An arginine stood apart at this site on a cupin type-2 domain-containing protein: it lay in a strand, whereas the other residues of the site all lay in loops. The binder was an antibody Fv. All structures and outcomes described here are computational predictions, plausible but not measured by experiment.

Target sequence: MSTSATISIVSPAQFDQGTAQTPGCERRAAIAPELNIASAIWGGLFEVGPGSQTGVHHHGEQETIAYVLSGICEIRWGERGETVAKARTGDFIHVPAFLLHMEINPSKQEPFRWVVVRSTATPVVINLPDDAWPTLAVRS

Starting heavy and light chains: VH: EVQLQQSGAEVVRSGASVKLSCTASGFSLRAFLFHWVKQRPEKGLEWIGWIYLNVVKKYVPKFQGKATMTADTSSNTAYLQLSSLTSEDTAVYYCNALQNLDPKIISYWGQGTLVTVSA VL: DIVMTQSQKFMSTSVGDRVSITCKASQNVGNSLAWYQQKPGQSPKLMIYSASKRATGVPDRFTGSGSGTDFTLTISNMQSEDLADYFCQQSGHSPYTFGAGTKLELK

Numbering runs sequentially along each chain. Antibody residues are marked heavy or light, and unmarked residues, such as that arginine, R27, belong to the target. At the start, heavy CDR-H3 made backbone hydrogen bonds with V125 and N127, while CDR-H1 and CDR-H2 covered F98, L100 and the stretch from L128 to A132. Each candidate was built from and compared with the reference, the best design up to that point.

The first candidate combined heavy Y52V in CDR-H2 with heavy N100Q in CDR-H3. The tyrosine had rested against L100, and the asparagine had paired its backbone with N127. The modelled interface deteriorated sharply. The valine met L128 instead, the glutamine only grazed the target, and the backbone bonds to N127 and V125 vanished. Either swap could have loosened that pairing.

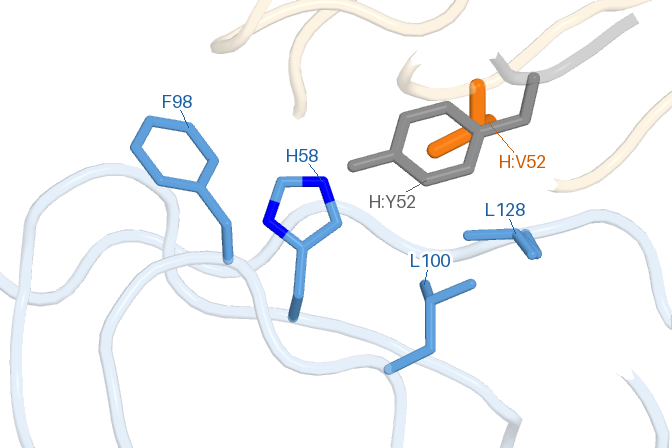
Heavy Y52V is shown near H58, F98, L100 and L128, with the old side chain gray, the new one orange and target residues blue. Throughout, dashed lines are the polar contacts of just the one model drawn; the description keeps to bonds found in a majority of the models.

Heavy K58R and D102N came next. The lysine, in CDR-H2, had hydrogen-bonded to the D131 backbone, and the aspartate, in CDR-H3, to that of V125. Predicted binding was essentially unchanged. The arginine kept the D131 bond and reached A132 and P134, while the asparagine traded V125 for the Q21 backbone. Gains and losses may have cancelled.

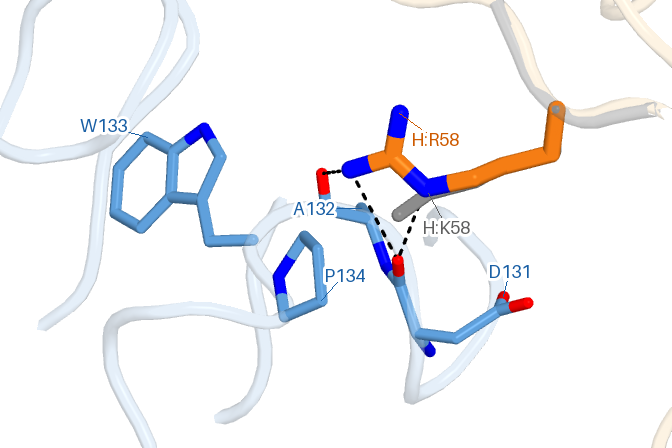
Heavy K58R is shown with D131, A132, W133 and P134.

Another candidate carried heavy L33I, W50Y, Y52S and L101F. Heavy L33 in CDR-H1 and heavy W50 in CDR-H2 had shared L128 and P129, heavy Y52 had touched L100, and heavy L101 in CDR-H3 had touched V124. It scored below the reference. The binder shifted, and although the new tyrosine hydrogen-bonded to D131, the backbone pairing with V125 and N127 was lost, probably the more costly change.

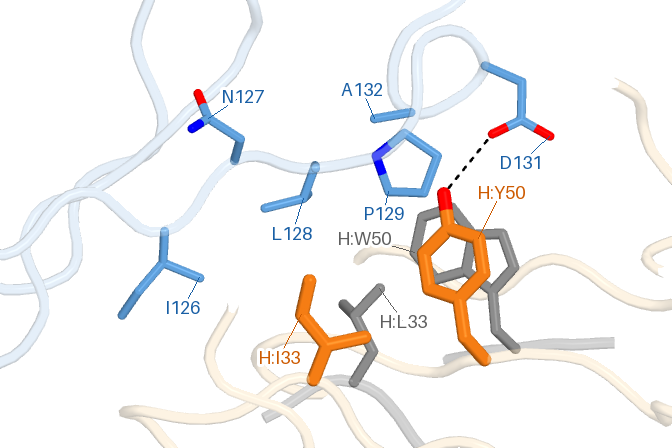
Heavy W50Y and L33I are shown along the target stretch from I126 to A132.

Heavy L101R and P103E altered CDR-H3, where the leucine had lain against V124 and the proline had lacked a lasting contact. The pair was predicted to stabilize the complex and became the reference. The arginine still touched V124, and the glutamate hydrogen-bonded to N127. Arginine's long hydrocarbon stem can stand in for leucine, so a polar contact was apparently added without sacrificing packing.

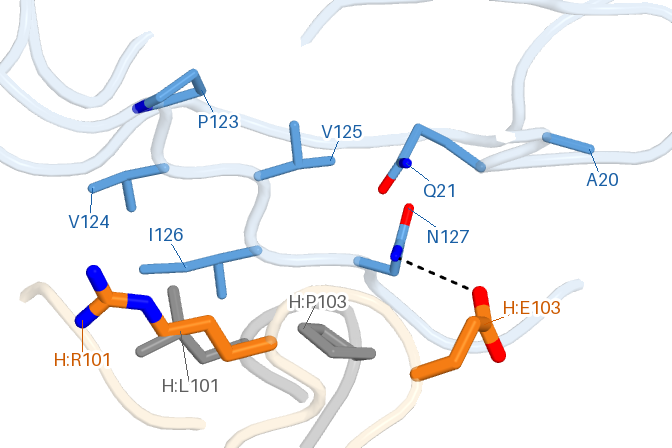
Heavy L101R and P103E are shown with Q21 and the stretch from P123 to N127.

Heavy R30K, Y52V, V56A and N100R followed. Heavy R30 in CDR-H1 had touched F98, heavy V56 in CDR-H2 had touched A132, and heavy N100 had paired with N127. In this reference, heavy Y52 hydrogen-bonded to H58 as well as meeting L100. The combination was computed to be strongly unfavorable. The model could not place the binder reliably, leaving no contacts to interpret, though heavy Y52V was shared with the first candidate.

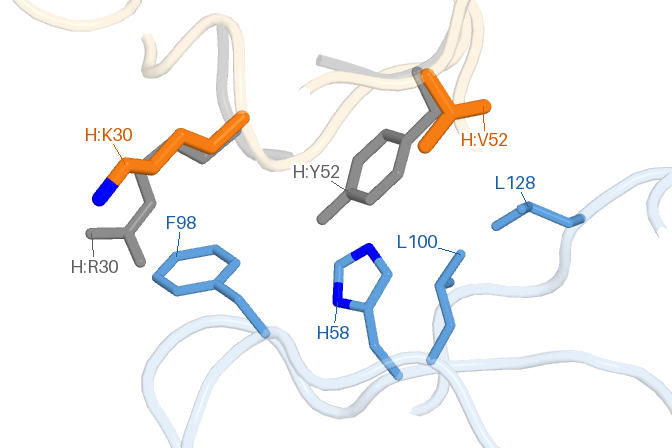
Heavy Y52V and R30K, laid onto the reference pose, are shown with H58, F98, L100 and L128.

Heavy W50F and D102Y changed the tryptophan covering L128, P129 and A132 and the aspartate paired with V125. This candidate was predicted to bind more weakly. The smaller phenylalanine ring no longer reached L128, and the tyrosine lay against Q21 without the V125 backbone bond. Both losses could have contributed.

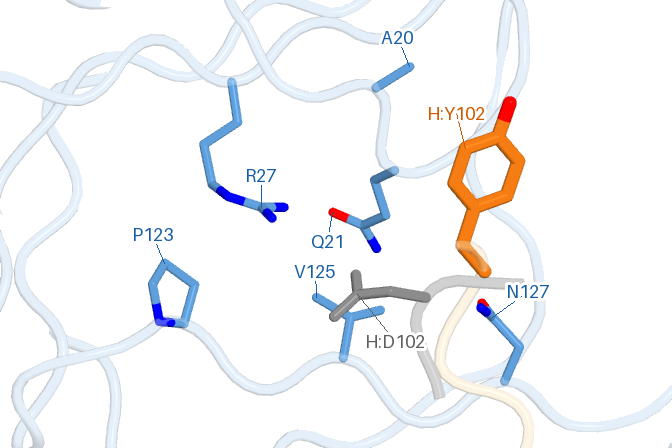
Heavy D102Y is shown with Q21, R27, V125 and N127.

Heavy W50V and Y52E replaced both CDR-H2 rings, which together had spanned H58, L100, L128, P129 and A132. The candidate scored far below the reference. No dependable binding arrangement emerged. A short branched residue and a carboxylate were presumably poor covers for this largely nonpolar surface.

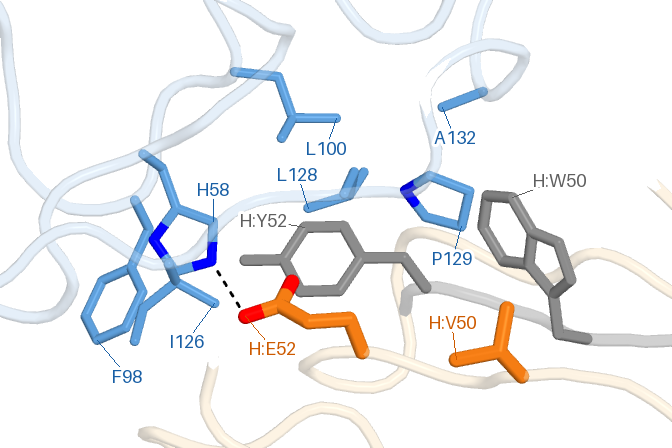
Heavy Y52E and W50V are shown with H58, L100, L128, P129 and A132.

Heavy Y52D and N100L changed the partner of H58 and L100 and the partner of N127. They were predicted to destabilize the complex greatly. The leucine kept the N127 backbone bond and added contact with P129, but the aspartate met L128 in place of H58 and L100. Heavy D102 gained a salt bridge to R27 while losing its V125 backbone bond. The missing tyrosine was the likelier culprit, though it was not tested alone.

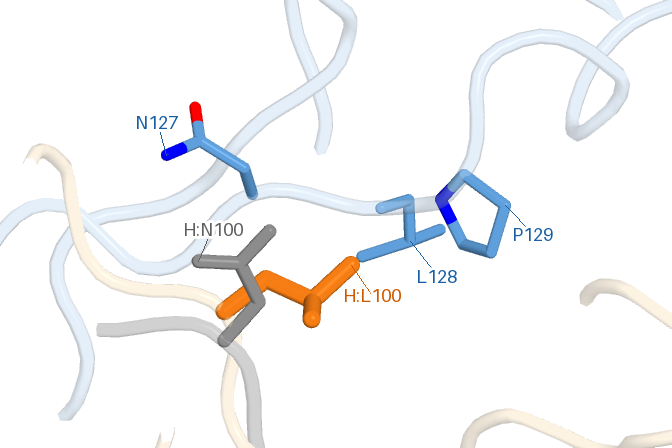
Heavy N100L is shown with N127, L128 and P129.

The next candidate joined heavy R30G, L33D and V55I to light Y96F. The heavy residues had touched F98, the L128 and P129 pair, and E79, respectively, while light Y96 in CDR-L3 had skimmed P129 and D131. The modelled interface deteriorated badly. The isoleucine and phenylalanine kept their predecessors' contacts, but the glycine gave up F98, bonding to H58 through its backbone, and the aspartate retained only P129. A charge against that nonpolar ring was probably costly.

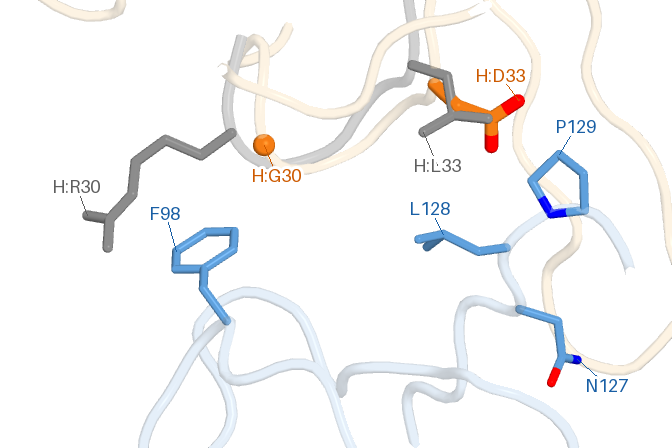
Heavy L33D and R30G are shown with F98, L128 and P129.

Heavy K58G and R101F replaced the lysine bonded to the D131 backbone and the arginine beside V124. Much weaker binding was predicted. The phenylalanine still met V124, but the glycine lost hold of the target, and new hydrogen bonds from light S94 to D130 and D131 did not compensate. The lysine may have anchored this acidic loop.

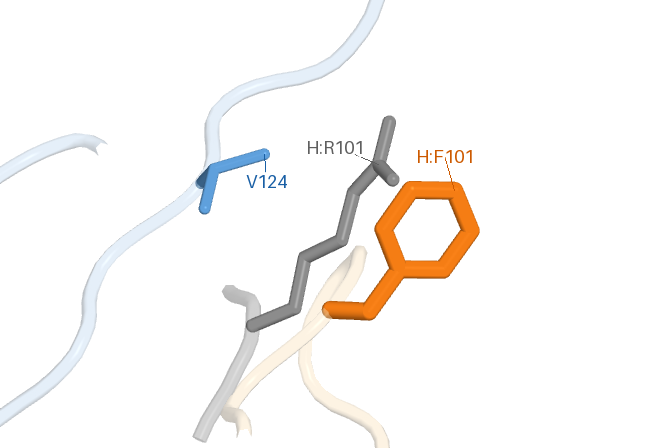
Heavy R101F is shown beside V124, with the old binder laid onto the new pose.

Heavy A31M in CDR-H1 was paired with heavy V55I in CDR-H2. The alanine had only brushed H58, F98 and I126, and the valine had touched E79. The modelled interface improved, and both swaps were carried forward. The methionine nestled against G60, F98 and I126, heavy R101 also reached I126, and the isoleucine stayed on E79. Filling a nonpolar gap with a flexible side chain was the likeliest benefit.

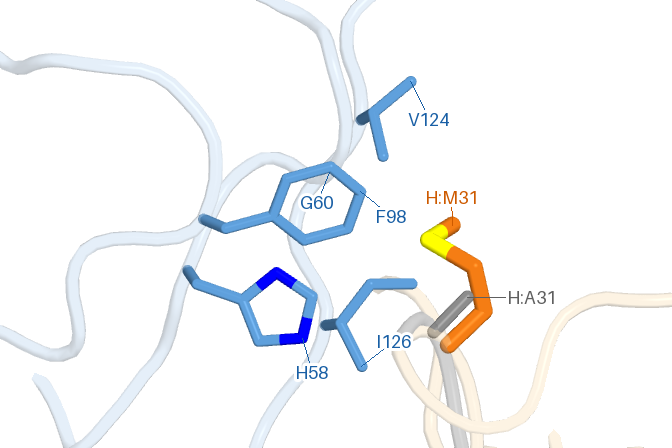
Heavy A31M is shown with H58, G60, F98 and I126.

Heavy Y52F, R101P and E103L were then tried with light S94R. The tyrosine had bonded to H58, and the arginine now bonded to the P123 backbone while touching V124 and I126. The glutamate had by then only a faint contact with N127, as had light S94 in CDR-L3 with D131. The set was computed to be highly unfavorable. The phenylalanine kept the ring contacts but had no hydroxyl for H58, and the proline and leucine were disengaged. Those losses apparently outweighed new salt bridges from light R94 to D130 and D131.

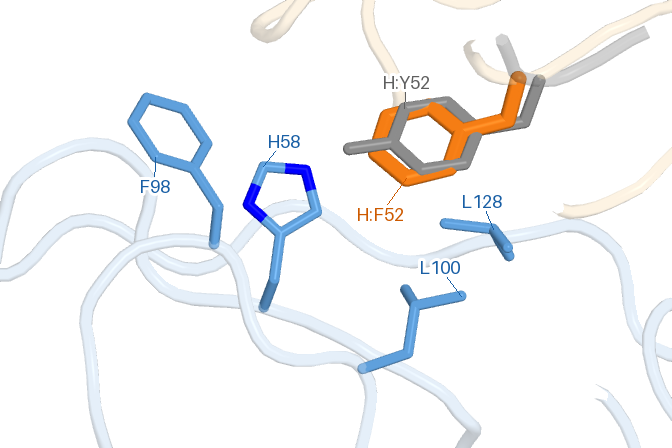
Heavy Y52F is shown with H58, F98, L100 and L128.

Heavy R101S and D102E changed that same arginine and its neighbor, which in this reference formed a salt bridge with R27 and paired with V125. The candidate scored level with the reference, which was retained. The serine made little contact, but the glutamate preserved both interactions and added Q21. The arginine therefore seemed dispensable, at least alongside glutamate.

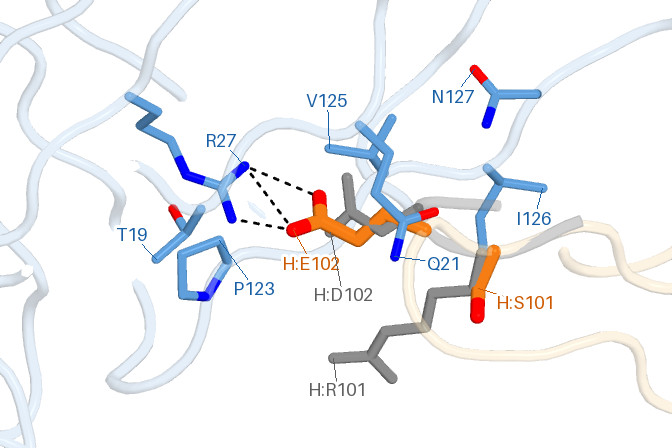
Heavy D102E and R101S are shown with Q21, R27, P123, V125 and I126.

Heavy I55K, V56W, R101Y and D102W replaced residues that had touched E79, A132, V124 and R27, respectively. A large destabilization of the complex was predicted. Heavy K55 and W56 both met E79, but the tyrosine hardly engaged, and heavy W102 lay against R27, W42 and P123 with no salt bridge. The backbone bonds to V125 and N127 disappeared, suggesting that the bulky rings disturbed the fit of CDR-H3.

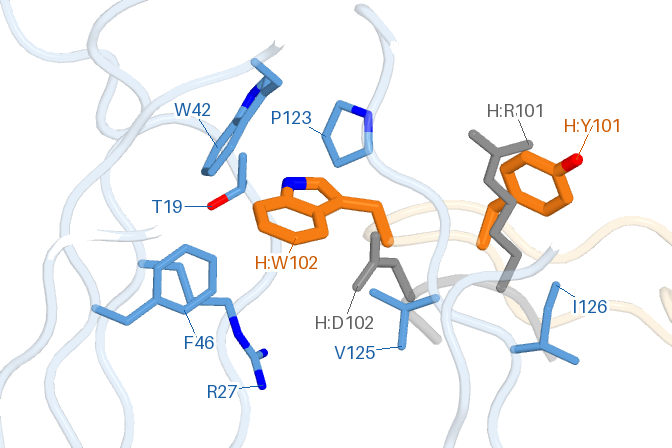
Heavy D102W and R101Y are shown with R27, W42, P123 and V125.

Heavy V56I, D102E and E103G were combined with light S94I. The valine had touched A132 and the aspartate had held R27 and V125, while the glutamate and serine had been marginal. This candidate was predicted to bind more tightly and became the reference. Heavy E102 kept the salt bridge and backbone bond, light I94 settled against D131, and heavy I56 and G103 made only glancing contacts. The added packing or a more flexible loop may have helped, but the contacts did not clearly explain the gain.

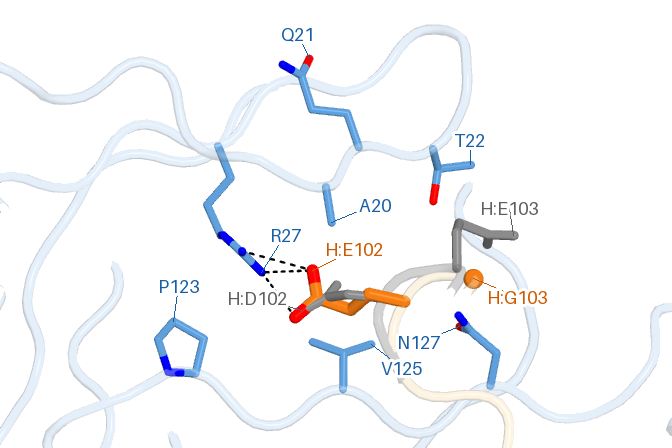
Heavy D102E and E103G are shown with Q21, R27, V125 and N127.

Heavy I55L changed the residue against E79, and light K53T changed a CDR-L2 residue with no persistent target contact. The computed effect was neutral, so the reference stood. The leucine still touched E79 and the threonine stayed clear, suggesting that both positions tolerated some variation.

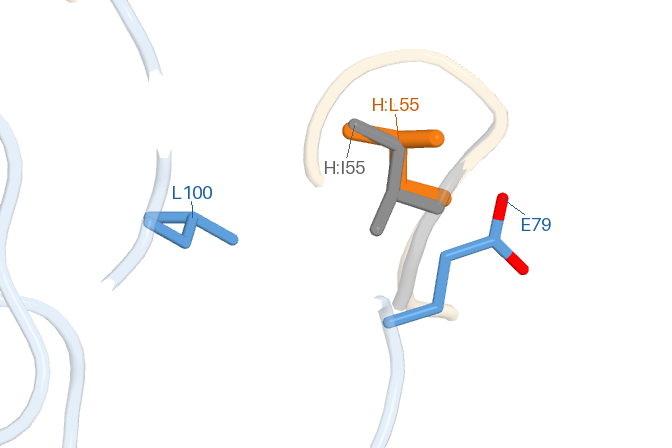
Heavy I55L is shown with E79 and L100.

Heavy R30G, I55V, Q99L and R101K were also tested together. Heavy R30 had contacted H58 and F98, heavy I55 had met E79, heavy Q99 in CDR-H3 had met I126, and heavy R101 had spanned P123, V124 and I126. The candidate scored below the reference. The valine and leucine kept their partners, but the glycine lost F98, the lysine retained only I126, and heavy M31 left G60. Since serine had been tolerated at heavy position 101, the thinner cover around F98 was a plausible cause.

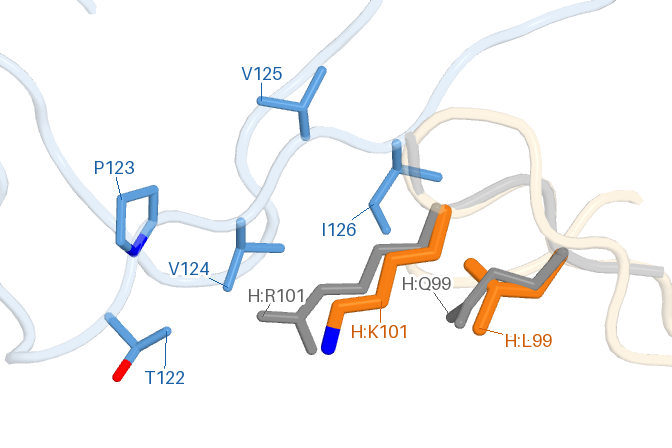
Heavy R101K and Q99L are shown with P123, V124, V125 and I126.

The best design overall carried heavy A31M, V55I, V56I, L101R, D102E and P103G with light S94I. It scored far above the start, and its interface was predicted with confidence.

Final heavy and light chains: VH: EVQLQQSGAEVVRSGASVKLSCTASGFSLRMFLFHWVKQRPEKGLEWIGWIYLNIIKKYVPKFQGKATMTADTSSNTAYLQLSSLTSEDTAVYYCNALQNREGKIISYWGQGTLVTVSA VL: DIVMTQSQKFMSTSVGDRVSITCKASQNVGNSLAWYQQKPGQSPKLMIYSASKRATGVPDRFTGSGSGTDFTLTISNMQSEDLADYFCQQSGHIPYTFGAGTKLELK

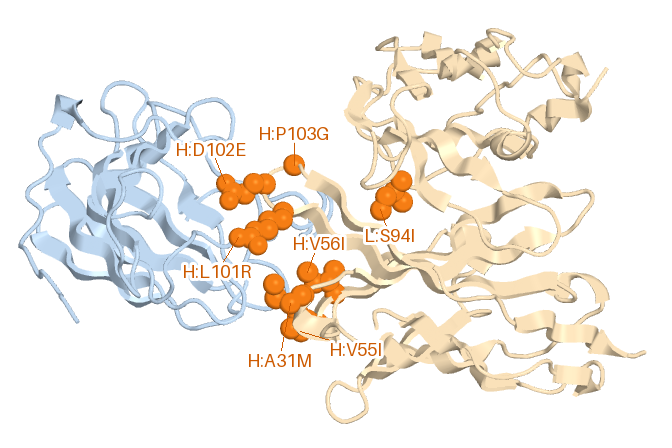
The final complex is shown with the target pale blue, the binder pale orange and side chains that differ from the start as orange spheres.

For this target, the predictions favored a CDR-H3 whose backbone paired with V125 and N127 through heavy positions 102 and 100, with an acidic side chain at heavy 102 facing R27. They favored heavy Y52, offering a ring to L100 and a hydroxyl to H58, and heavy W50 and L33 over P129. Long side chains, heavy R30 and M31, suited the surface around F98, while lysine or arginine at heavy 58 suited the D131 backbone. An aliphatic residue sufficed at heavy 55, and heavy 101 accepted arginine or, beside glutamate, serine.

Although the swaps were always tested in groups, the predictions argued against replacing heavy Y52 or W50, placing aromatic rings at heavy 101 or 102, putting a charge at heavy 33, or cutting heavy 30 or 58 down to glycine. New polar contacts at the rim did not rescue candidates that gave up these central interactions.